Side-chain changes in a minibinder against FrzA

The target is protein FrzA from Myxococcus xanthus.

Target sequence: MAPDRALAAQARPEQEFFCFRVGDLRLGVPSENVLEVLRAGLLTPLPRTPSFIMGVTGHRGEVLPVLDLLRFLSKGEARIGPRTRLFVGVTGSYVAGVVADTVLGLRRIPVADILPPPLGGDAAAEHLLGVVQASGNQEAINLLNFSKLLQTARQRAVAR

Starting binder sequence: MTAKEMLESLVEEVKRRYGAEKARAVLAFLVSIFGEKGAEEFVASLSPEESREFIENYVKLLN

The predicted pose of the binder on its target:
């Protein structure tokens, strides 16, 4: 018995991710967490913040913290150069800029293709929604739990 | 002065010099970064010179 076309269409849910590279990491965040992408400008340092807050920048009449995901994940340090991008990330009412060396674009990924993060990984694995393995011409990508990441970043910034 | 009073004083100084809208933006930003108690502690940790510099640098970003 062949599946109904309507049932087949509904049976393969996908999720869309904004994909980018920072340092040696290929990362994705749910596209619903990304408001827009900007060229990185000059950042103003903010004293007494954790090292993963690179500084702040103005955007549309507001000030956003700018996050260094490499420092946050203990994977190095992000760098800002002439081609560096920022994406404006959002979860709930919480808004932050995030440094990206290269924007890789949007990718729709079947939920069934998203594997659990590897067990026994480093602390970075706790911030993953999952991983997508390399297949054919597509390279592997780590999918961030962006909401959890921002929540943890805020907790570390307010810890005293 | 308590940390809460120091935060209120900084916000009132921004309001006096730059207006209520910018004062509200400064408070909202500090709360978004540090949480309510964290914002109080951040401001309380600043020397008078650091506080002046923070206000000036931050207000420039809102323009």
């Amino acid at each position: 018995m062949a599946p109904d076309r309507a049932l087949a269409a509904q049976a393969r849910p996908e999720q869309e991710f904004f994909c980018f590279r920072v340092g040696d990491l290929r990362l994705g965040v749910p596209s619903e967490n990304v408001l827009e992408v900007l060229r990185a400008g000059l950042l103003t340092p903010l004293p007494r913040t954790p090292s993963f807050i690179m500084g702040v920048t103005g955007h549309r009449g507001e000030v956003l913290p700018v996050l260094d995901l490499l420092r946050f994940l203990s994977k190095g340090e992000a760098r800002i150069g002439p081609r560096t991008r920022l994406f404006v990330g959002v979860t709930g009412s919480y808004v932050a800029g995030v440094v990206a060396d290269t924007v890789l674009g949007l990718r729709r990924i079947p939920v069934a293709d998203i594997l659990p993060p590897p067990l026994g990984g480093d602390a970075a694995a706790e911030h993953l929604l999952g991983v997508v393995q390399a297949s054919g011409n597509q390279e592997a990508i780590n999918l961030l739990n962006f909401s959890k990441l921002l929540q943890t970043a805020r907790q570390r910034a307010v810890a005293r | 002065m308590t940390a809460k009073e120091m935060l209120e004083s900084l916000v009132e100084e921004v309001k006096r010099r730059y207006g209520a809208e910018k004062a509200r933006a400064v408070l909202a930003f500090l709360v978004s970064i540090f949480g309510e108690k964290g914002a109080e502690e951040f401001v309380a940790s600043l020397s008078p010179e650091e506080s002046r510099e923070f206000i000036e640098n931050y207000v420039k970003l809102l323009n």

Nothing here is measured in a lab: the structures are computed, and each effect is judged from the predicted interface.

The first variant is S32→M + F34→Y + F42→Y. In the starting binder, S32 grazes target Y94 and R154, F34 rests on target L46 and T49, and F42 lies along target L46, P47 and R48. The predicted effect is neutral. M32 reaches target P65, Y94 and V95, Y34 shifts to target P50 and A157, and Y42 hydrogen-bonds to the backbone of target P47. Both rings leave target L46, however, which may cancel the gains. The start remains the running best.

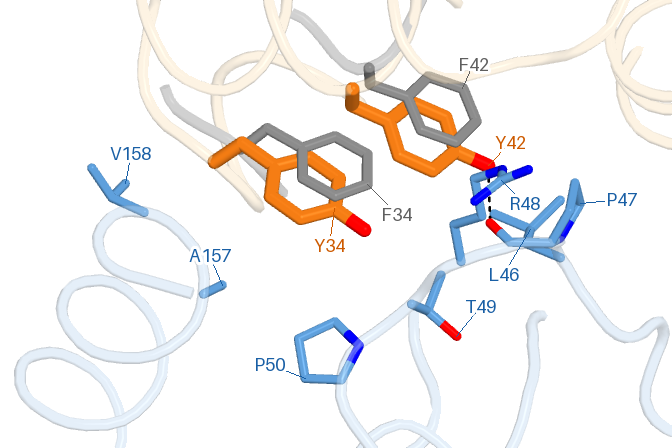
F34→Y and F42→Y, with old side chains in gray, new ones in orange, and target residues including L46, P47, P50 and A157 in blue. The close-ups each come from a single predicted structure, whose polar contacts are dashed; the text goes by what most predictions agree on, which may be fewer bonds.

In G38→D + F42→W + L61→Q, the binder's F42 changes along with G38, which lightly touches target R160, and L61, which sits against target V63. Again the predicted effect is neutral. D38 forms a salt bridge with target R160, W42 hydrogen-bonds to the target backbone at P47 and R48, and Q61 bonds to target T44 and G58. Binder S45 loses some contact with target R48, and the added polar pairs bring no net benefit.

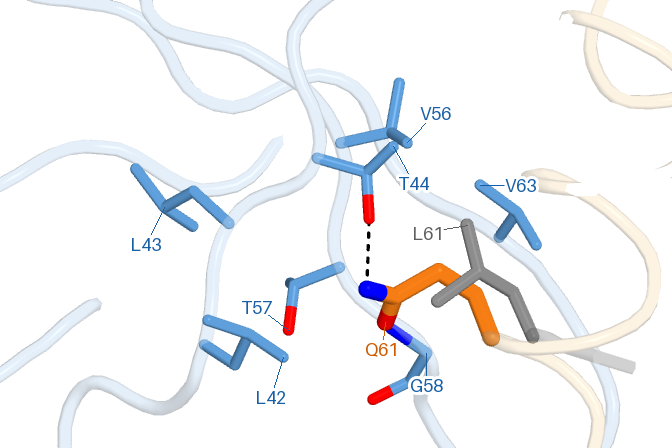
L61→Q beside target T44, T57, G58 and V63.

G35→E + N57→Y + L61→M replaces a loop glycine just touching target V158, an asparagine brushing target T44, and the leucine on target V63. The predicted effect is negative, and the binder cannot be placed reliably. Glycine allows backbone turns that other residues resist, so the loop may suffer, though either of the other changes could be responsible.

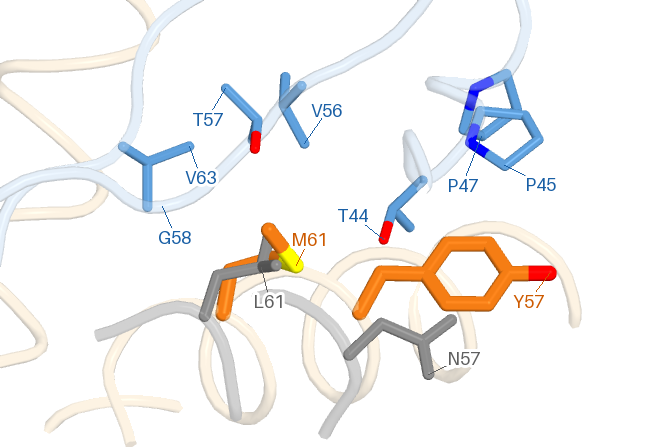
L61→M and N57→Y near target T44, V56 and V63.

Next, S32→F + S45→W puts aromatic rings in place of two binder serines. S32 has only slight contact with target Y94 and R154, while S45 hydrogen-bonds to target R48. The pair has a negative predicted effect and leaves the complex uncertain. Crowding at either small site is a plausible cause.

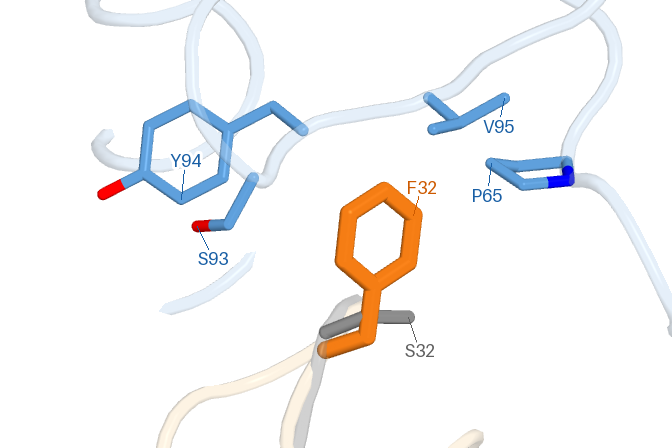
S32→F among target P65, S93, Y94 and V95.

S32→Y + S45→W + L61→E alters the same serines and the leucine that meets target V63. Here too the predicted effect is negative, with no dependable structure. Tryptophan at binder position 45 is a suspect shared with the previous variant, but a charge beside a nonpolar valine could also be costly.

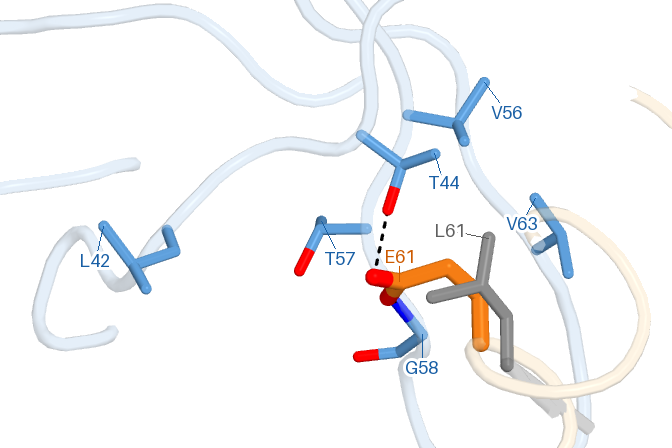
L61→E near target L42, T44, V56 and V63.

L7→I + F42→Y + N57→K combines a helix 1 position without steady target contact, the ring on target L46, P47 and R48, and the asparagine at the edge of target T44. The predicted effect is positive, and all three changes enter the running best. Y42 keeps the ring's packing and adds a hydrogen bond to the backbone of target P47. Binder K57 and L61 settle against target T44, and F34 gains target A157, although S45 loosens its hold on target R48. Unlike in the first variant, the tyrosine gets its bond without giving up target L46, which may help, but its contribution is not isolated.

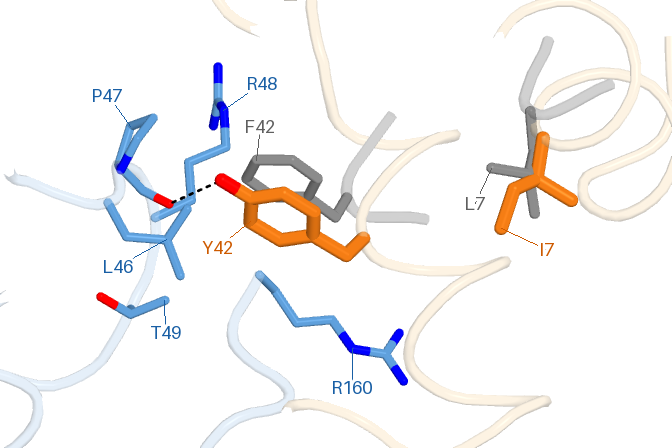
F42→Y and L7→I, shown with target L46, P47 and R48.

On this new base comes S32→M + L61→A. Binder S32 skims target R154, and L61 lies against target T44 and V63. The predicted effect is negative, and no trustworthy arrangement emerges. Since M32 was tolerated earlier, the likelier explanation is that alanine is too short to fill the leucine's space.

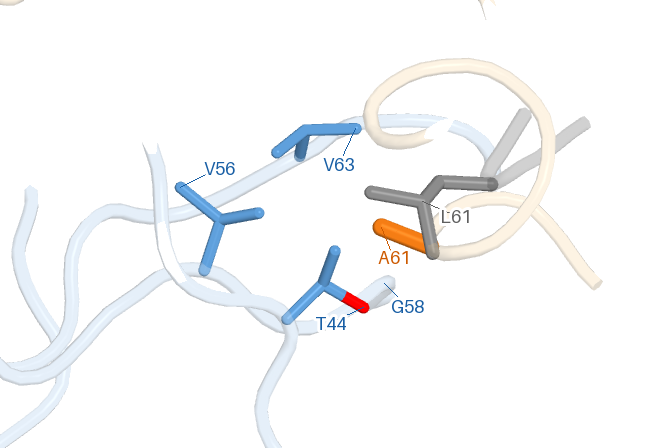
L61→A opposite target T44, V56, G58 and V63.

With F29→W + E41→L + L62→F, the binder exchanges a ring seated on target L46, V56 and V63, a glutamate grazing target V158, and a leucine against target E62 and V63. Together they have a negative predicted effect. The new contacts are unresolved, but the larger rings may not fit where phenylalanine and leucine already pack.

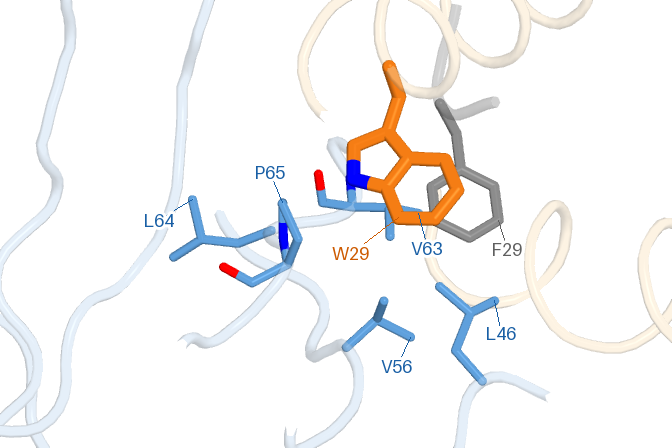
F29→W facing target L46, V56, V63 and P65.

The next variant is V31→Q + I33→Q + Y42→M. The backbone of binder V31 hydrogen-bonds to target R154, I33 touches target P65, and Y42 spans target L46 to R48. The predicted effect is negative. Q31 loses the backbone bond, Q33 lies on target L46 and P65, and M42 retains only target R48. Placing an amide on nonpolar surface and removing the ring from the target loop could both contribute.

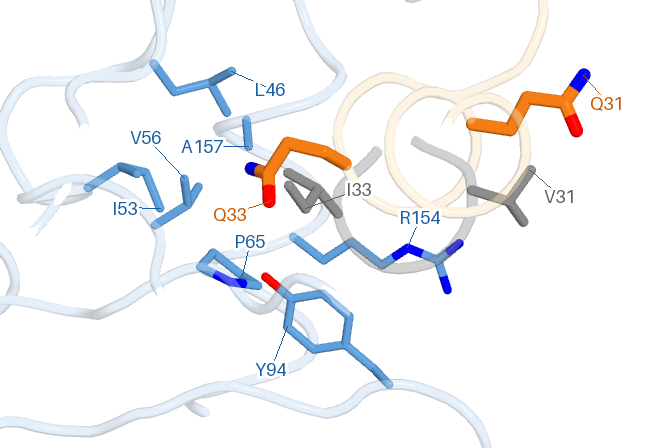
I33→Q and V31→Q with target L46, P65 and R154.

F29→Y + Y42→M adds a hydroxyl to the ring on target L46, V56 and V63, and again replaces the tyrosine bonded to target P47. This time the predicted effect is strongly negative, with no reliable placement of the binder. Beyond the loss of Y42, the hydroxyl on Y29 may lack a partner in such a hydrophobic patch.

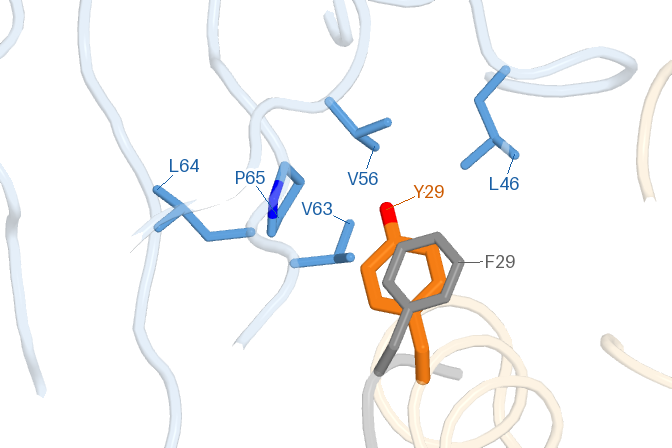
F29→Y beside target L46, V56, V63 and P65.

A28→R + V31→E + F34→D introduces three charges into binder helix 2. A28 has no lasting target contact, V31 bonds through its backbone to target R154, and F34 nestles among target L46, T49, A157 and V158. A large negative predicted effect follows. The structure is too uncertain to read, but aspartate would cover less surface than the ring and be expensive to strip of water.

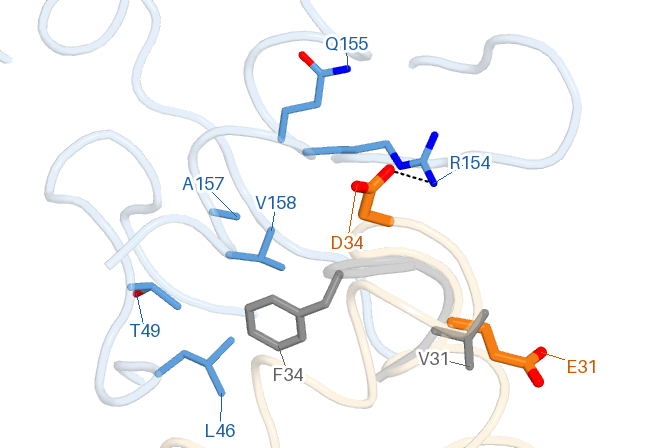
F34→D and V31→E near target L46, T49, R154 and A157.

S32→Q + Y42→S lengthens the residue brushing target R154 and shortens the one lying along target L46, P47 and R48. The predicted effect is strongly negative, and the binder finds no clear position. Serine probably cannot span that target loop, consistent with both variants that put methionine at binder position 42.

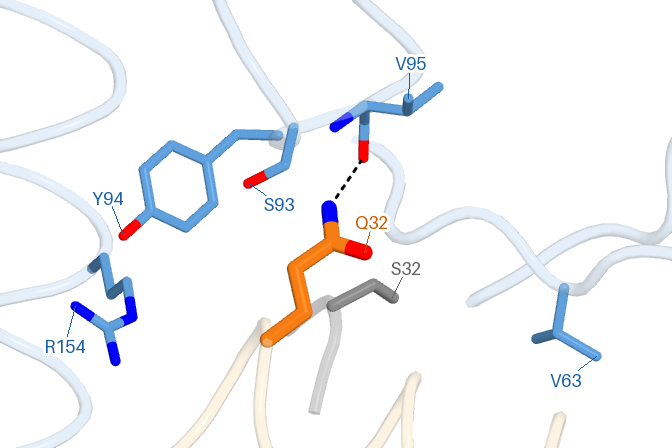
S32→Q near target Y94, V95 and R154.

In M6→K + E50→D + N63→Q, only binder E50 starts with a steady partner, through a salt bridge to target R48. The predicted effect is neutral, so the running best stands. The shorter D50 hardly reaches that arginine, while binder E41 gains a salt bridge to target R160. Either one pair compensates for the other, or the original bridge matters little.

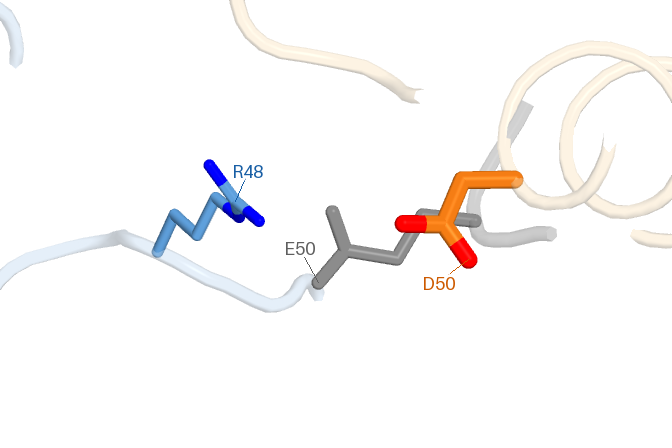
E50→D next to target R48.

R24→Q + F34→N + L61→A takes away an arginine in faint contact with target E62, the ring among target L46, T49, A157 and V158, and the leucine on target T44 and V63. Its predicted effect is negative. No firm contacts can be assigned, though losing two hydrophobic side chains is a reasonable explanation.

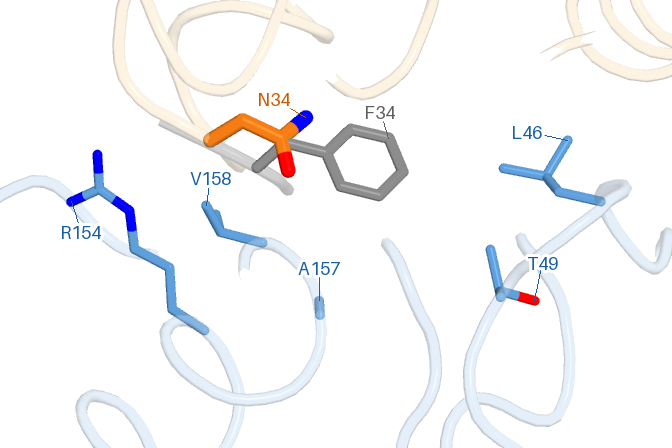
F34→N among target L46, T49, A157 and V158.

For G38→S + S51→R + L62→N, the old binder residues are a glycine just reaching target V158, a serine with no steady partner, and a leucine against target E62 and V63. The predicted effect comes out negative. S38 meets target V158, R51 remains unengaged, and N62 trades the leucine's packing for a hydrogen bond to the backbone of target G61. That bond may be poor compensation, and binder Y42 also slips off target R48.

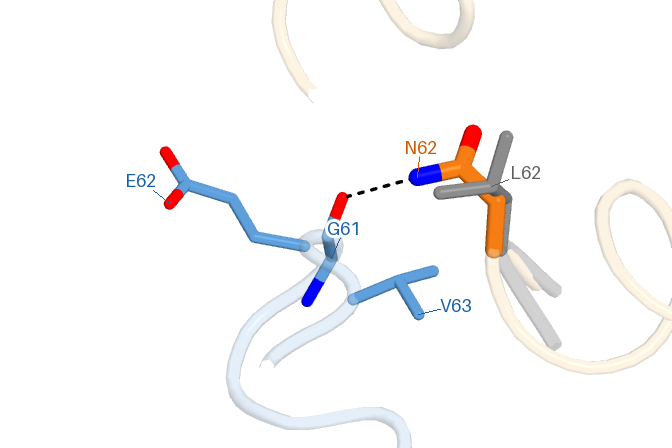
L62→N alongside target G61, E62 and V63.

S32→N + F34→Y + K57→H changes the serine near target R154, the ring between target L46 and A157, and the lysine on target T44. The predicted effect is negative. N32 and Y34 hydrogen-bond to the target backbone at V95 and P47 respectively, and H57 stays on target T44. Meanwhile binder Y42 loses both target L46 and its own bond to target P47, suggesting that the two tyrosines compete for one site.

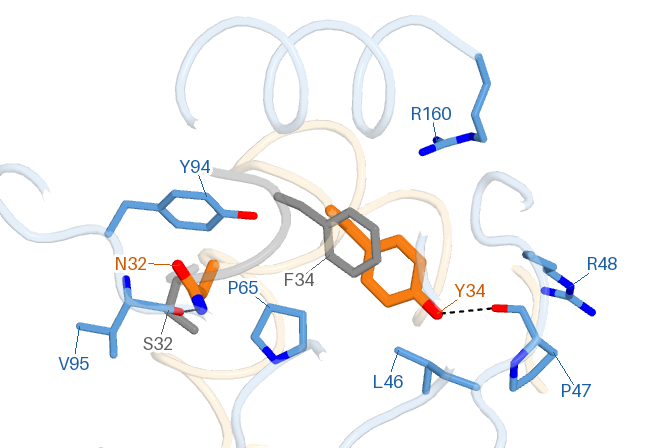
F34→Y and S32→N with target L46, P47, Y94 and V95.

V26→I + S32→M enlarges two residues in binder helix 2: V26 has no steady target contact, and S32 only skims target R154. The predicted effect is strongly positive, making this the running best. M32 rests on target P65 and hydrogen-bonds through its backbone to target R154, while I26 still has no regular partner. The gain comes even though binder E50 loses its salt bridge to target R48. Flexible, nonpolar methionine seems to suit the proline surface, yet the earlier variants containing it were neutral or negative. Their other changes may have masked a benefit, or I26 may help from within the binder.

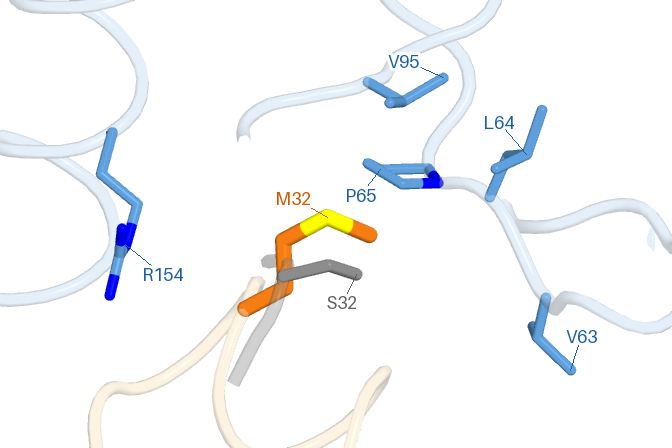
S32→M near target P65, V95 and R154.

From there comes I33→F + K57→N + Y58→A. Binder I33 touches target L46 and P65, K57 touches target T44, and Y58 covers target T44, L46 and V56 while bonding to the backbone of target P45. The predicted effect is positive, and the variant becomes the running best. F33 spreads across target I53, P65, R154 and A157 and makes a backbone hydrogen bond to that arginine, as binder V31 loses its own. The restored N57 hydrogen-bonds to target T44, and A58 drops out of contact. The broader reach of F33, with added packing by binder F29 and F34, plausibly outweighs the lost tyrosine contacts.

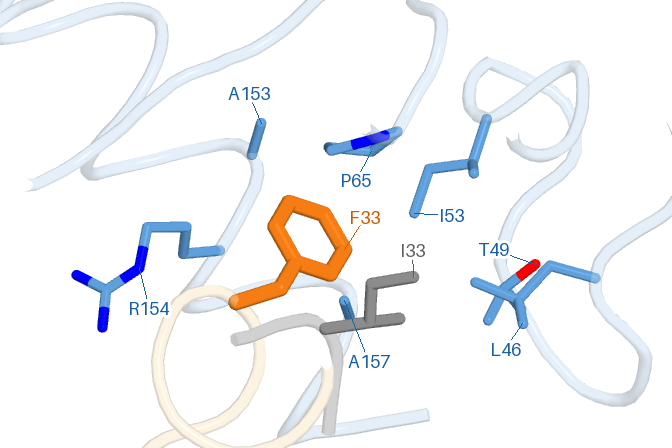
I33→F among target I53, P65, R154 and A157.

E21→N + F29→L + S45→D replaces a glutamate grazing target G61, the ring on target L46, V56, V63 and P65, and a serine whose backbone bonds to target R48. The predicted effect is negative. N21 has no steady contact, D45 keeps the backbone bond and adds a salt bridge to target R160, and L29 gains target L64 but loses target L46. Binder N57 also loses its bond to target T44. Leucine may fill the patch less well than phenylalanine, though the contacts alone do not settle the cause.

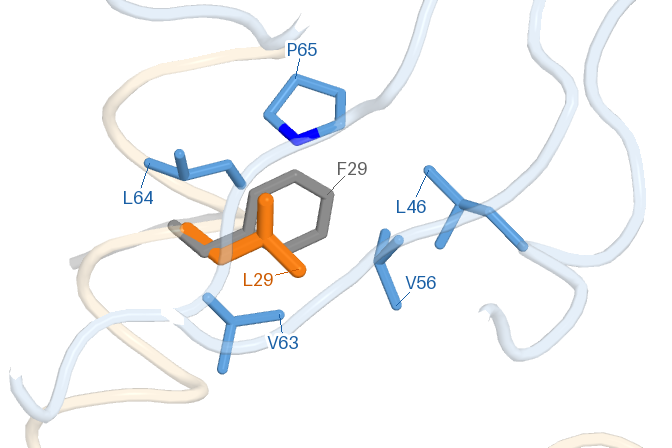
F29→L facing target L46, V56, V63, L64 and P65.

The best design overall carries L7→I + V26→I + S32→M + I33→F + F42→Y + Y58→A, with position 57 back at its original asparagine. Relative to the start, the predicted effect is strongly positive, and the interface is modelled with confidence.

Final binder sequence: MTAKEMIESLVEEVKRRYGAEKARAILAFLVMFFGEKGAEEYVASLSPEESREFIENAVKLLN

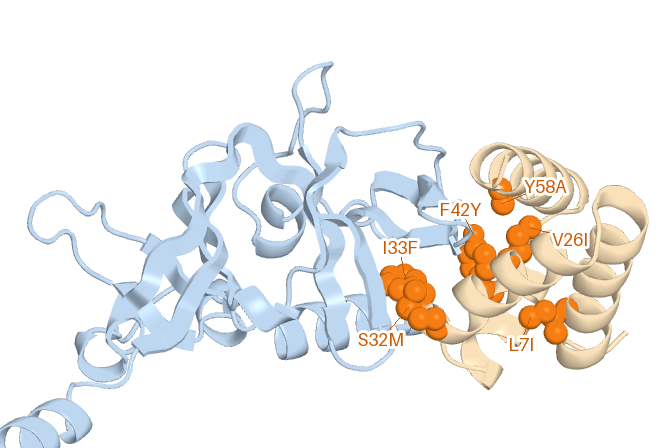
The final complex, with the target in pale blue, the binder in pale orange, and side chains that differ from the start as orange spheres.

Against FrzA, the predictions favor a hydrophobic face on binder helix 2, built around three phenylalanines. F29 covers target L46, V56, V63 and P65; F33 covers target I53, P65, R154 and A157; and F34 meets target T49, A157 and V158. Beside them, flexible M32 now lies on target Y94, and the backbones of binder residues 32 and 33 hydrogen-bond to target R154.

At the target's L46 to R48 loop, they favor an aromatic residue at binder position 42, with tyrosine offering both packing and a bond to the backbone of target P47. Binder F54 adds cover for target L46, and a small S45 bonds through its backbone to target R48. Leucines suit binder positions 61 and 62, the first on target L42, T44, V56 and T57 and the second on target G61 to V63, although glutamine at 61 is tolerated in one variant. Binder N57 supplies a hydrogen bond to target T44. Salt bridges join binder R24 to target E62 and binder E50 to target R48, but none of the variants that gain a bridge to target R160 comes out ahead.

Because the changes come in groups, the cautions are inferences. The predictions disfavor replacing phenylalanine at binder position 29, removing the ring at 42, placing tryptophan at 45 or shrinking 61 to alanine. They also weigh against exchanging the hydrophobic residues at 33, 34 or 62 for amides, or the ring at 34 for an acid. New hydrogen bonds look most useful when they are added to good nonpolar packing.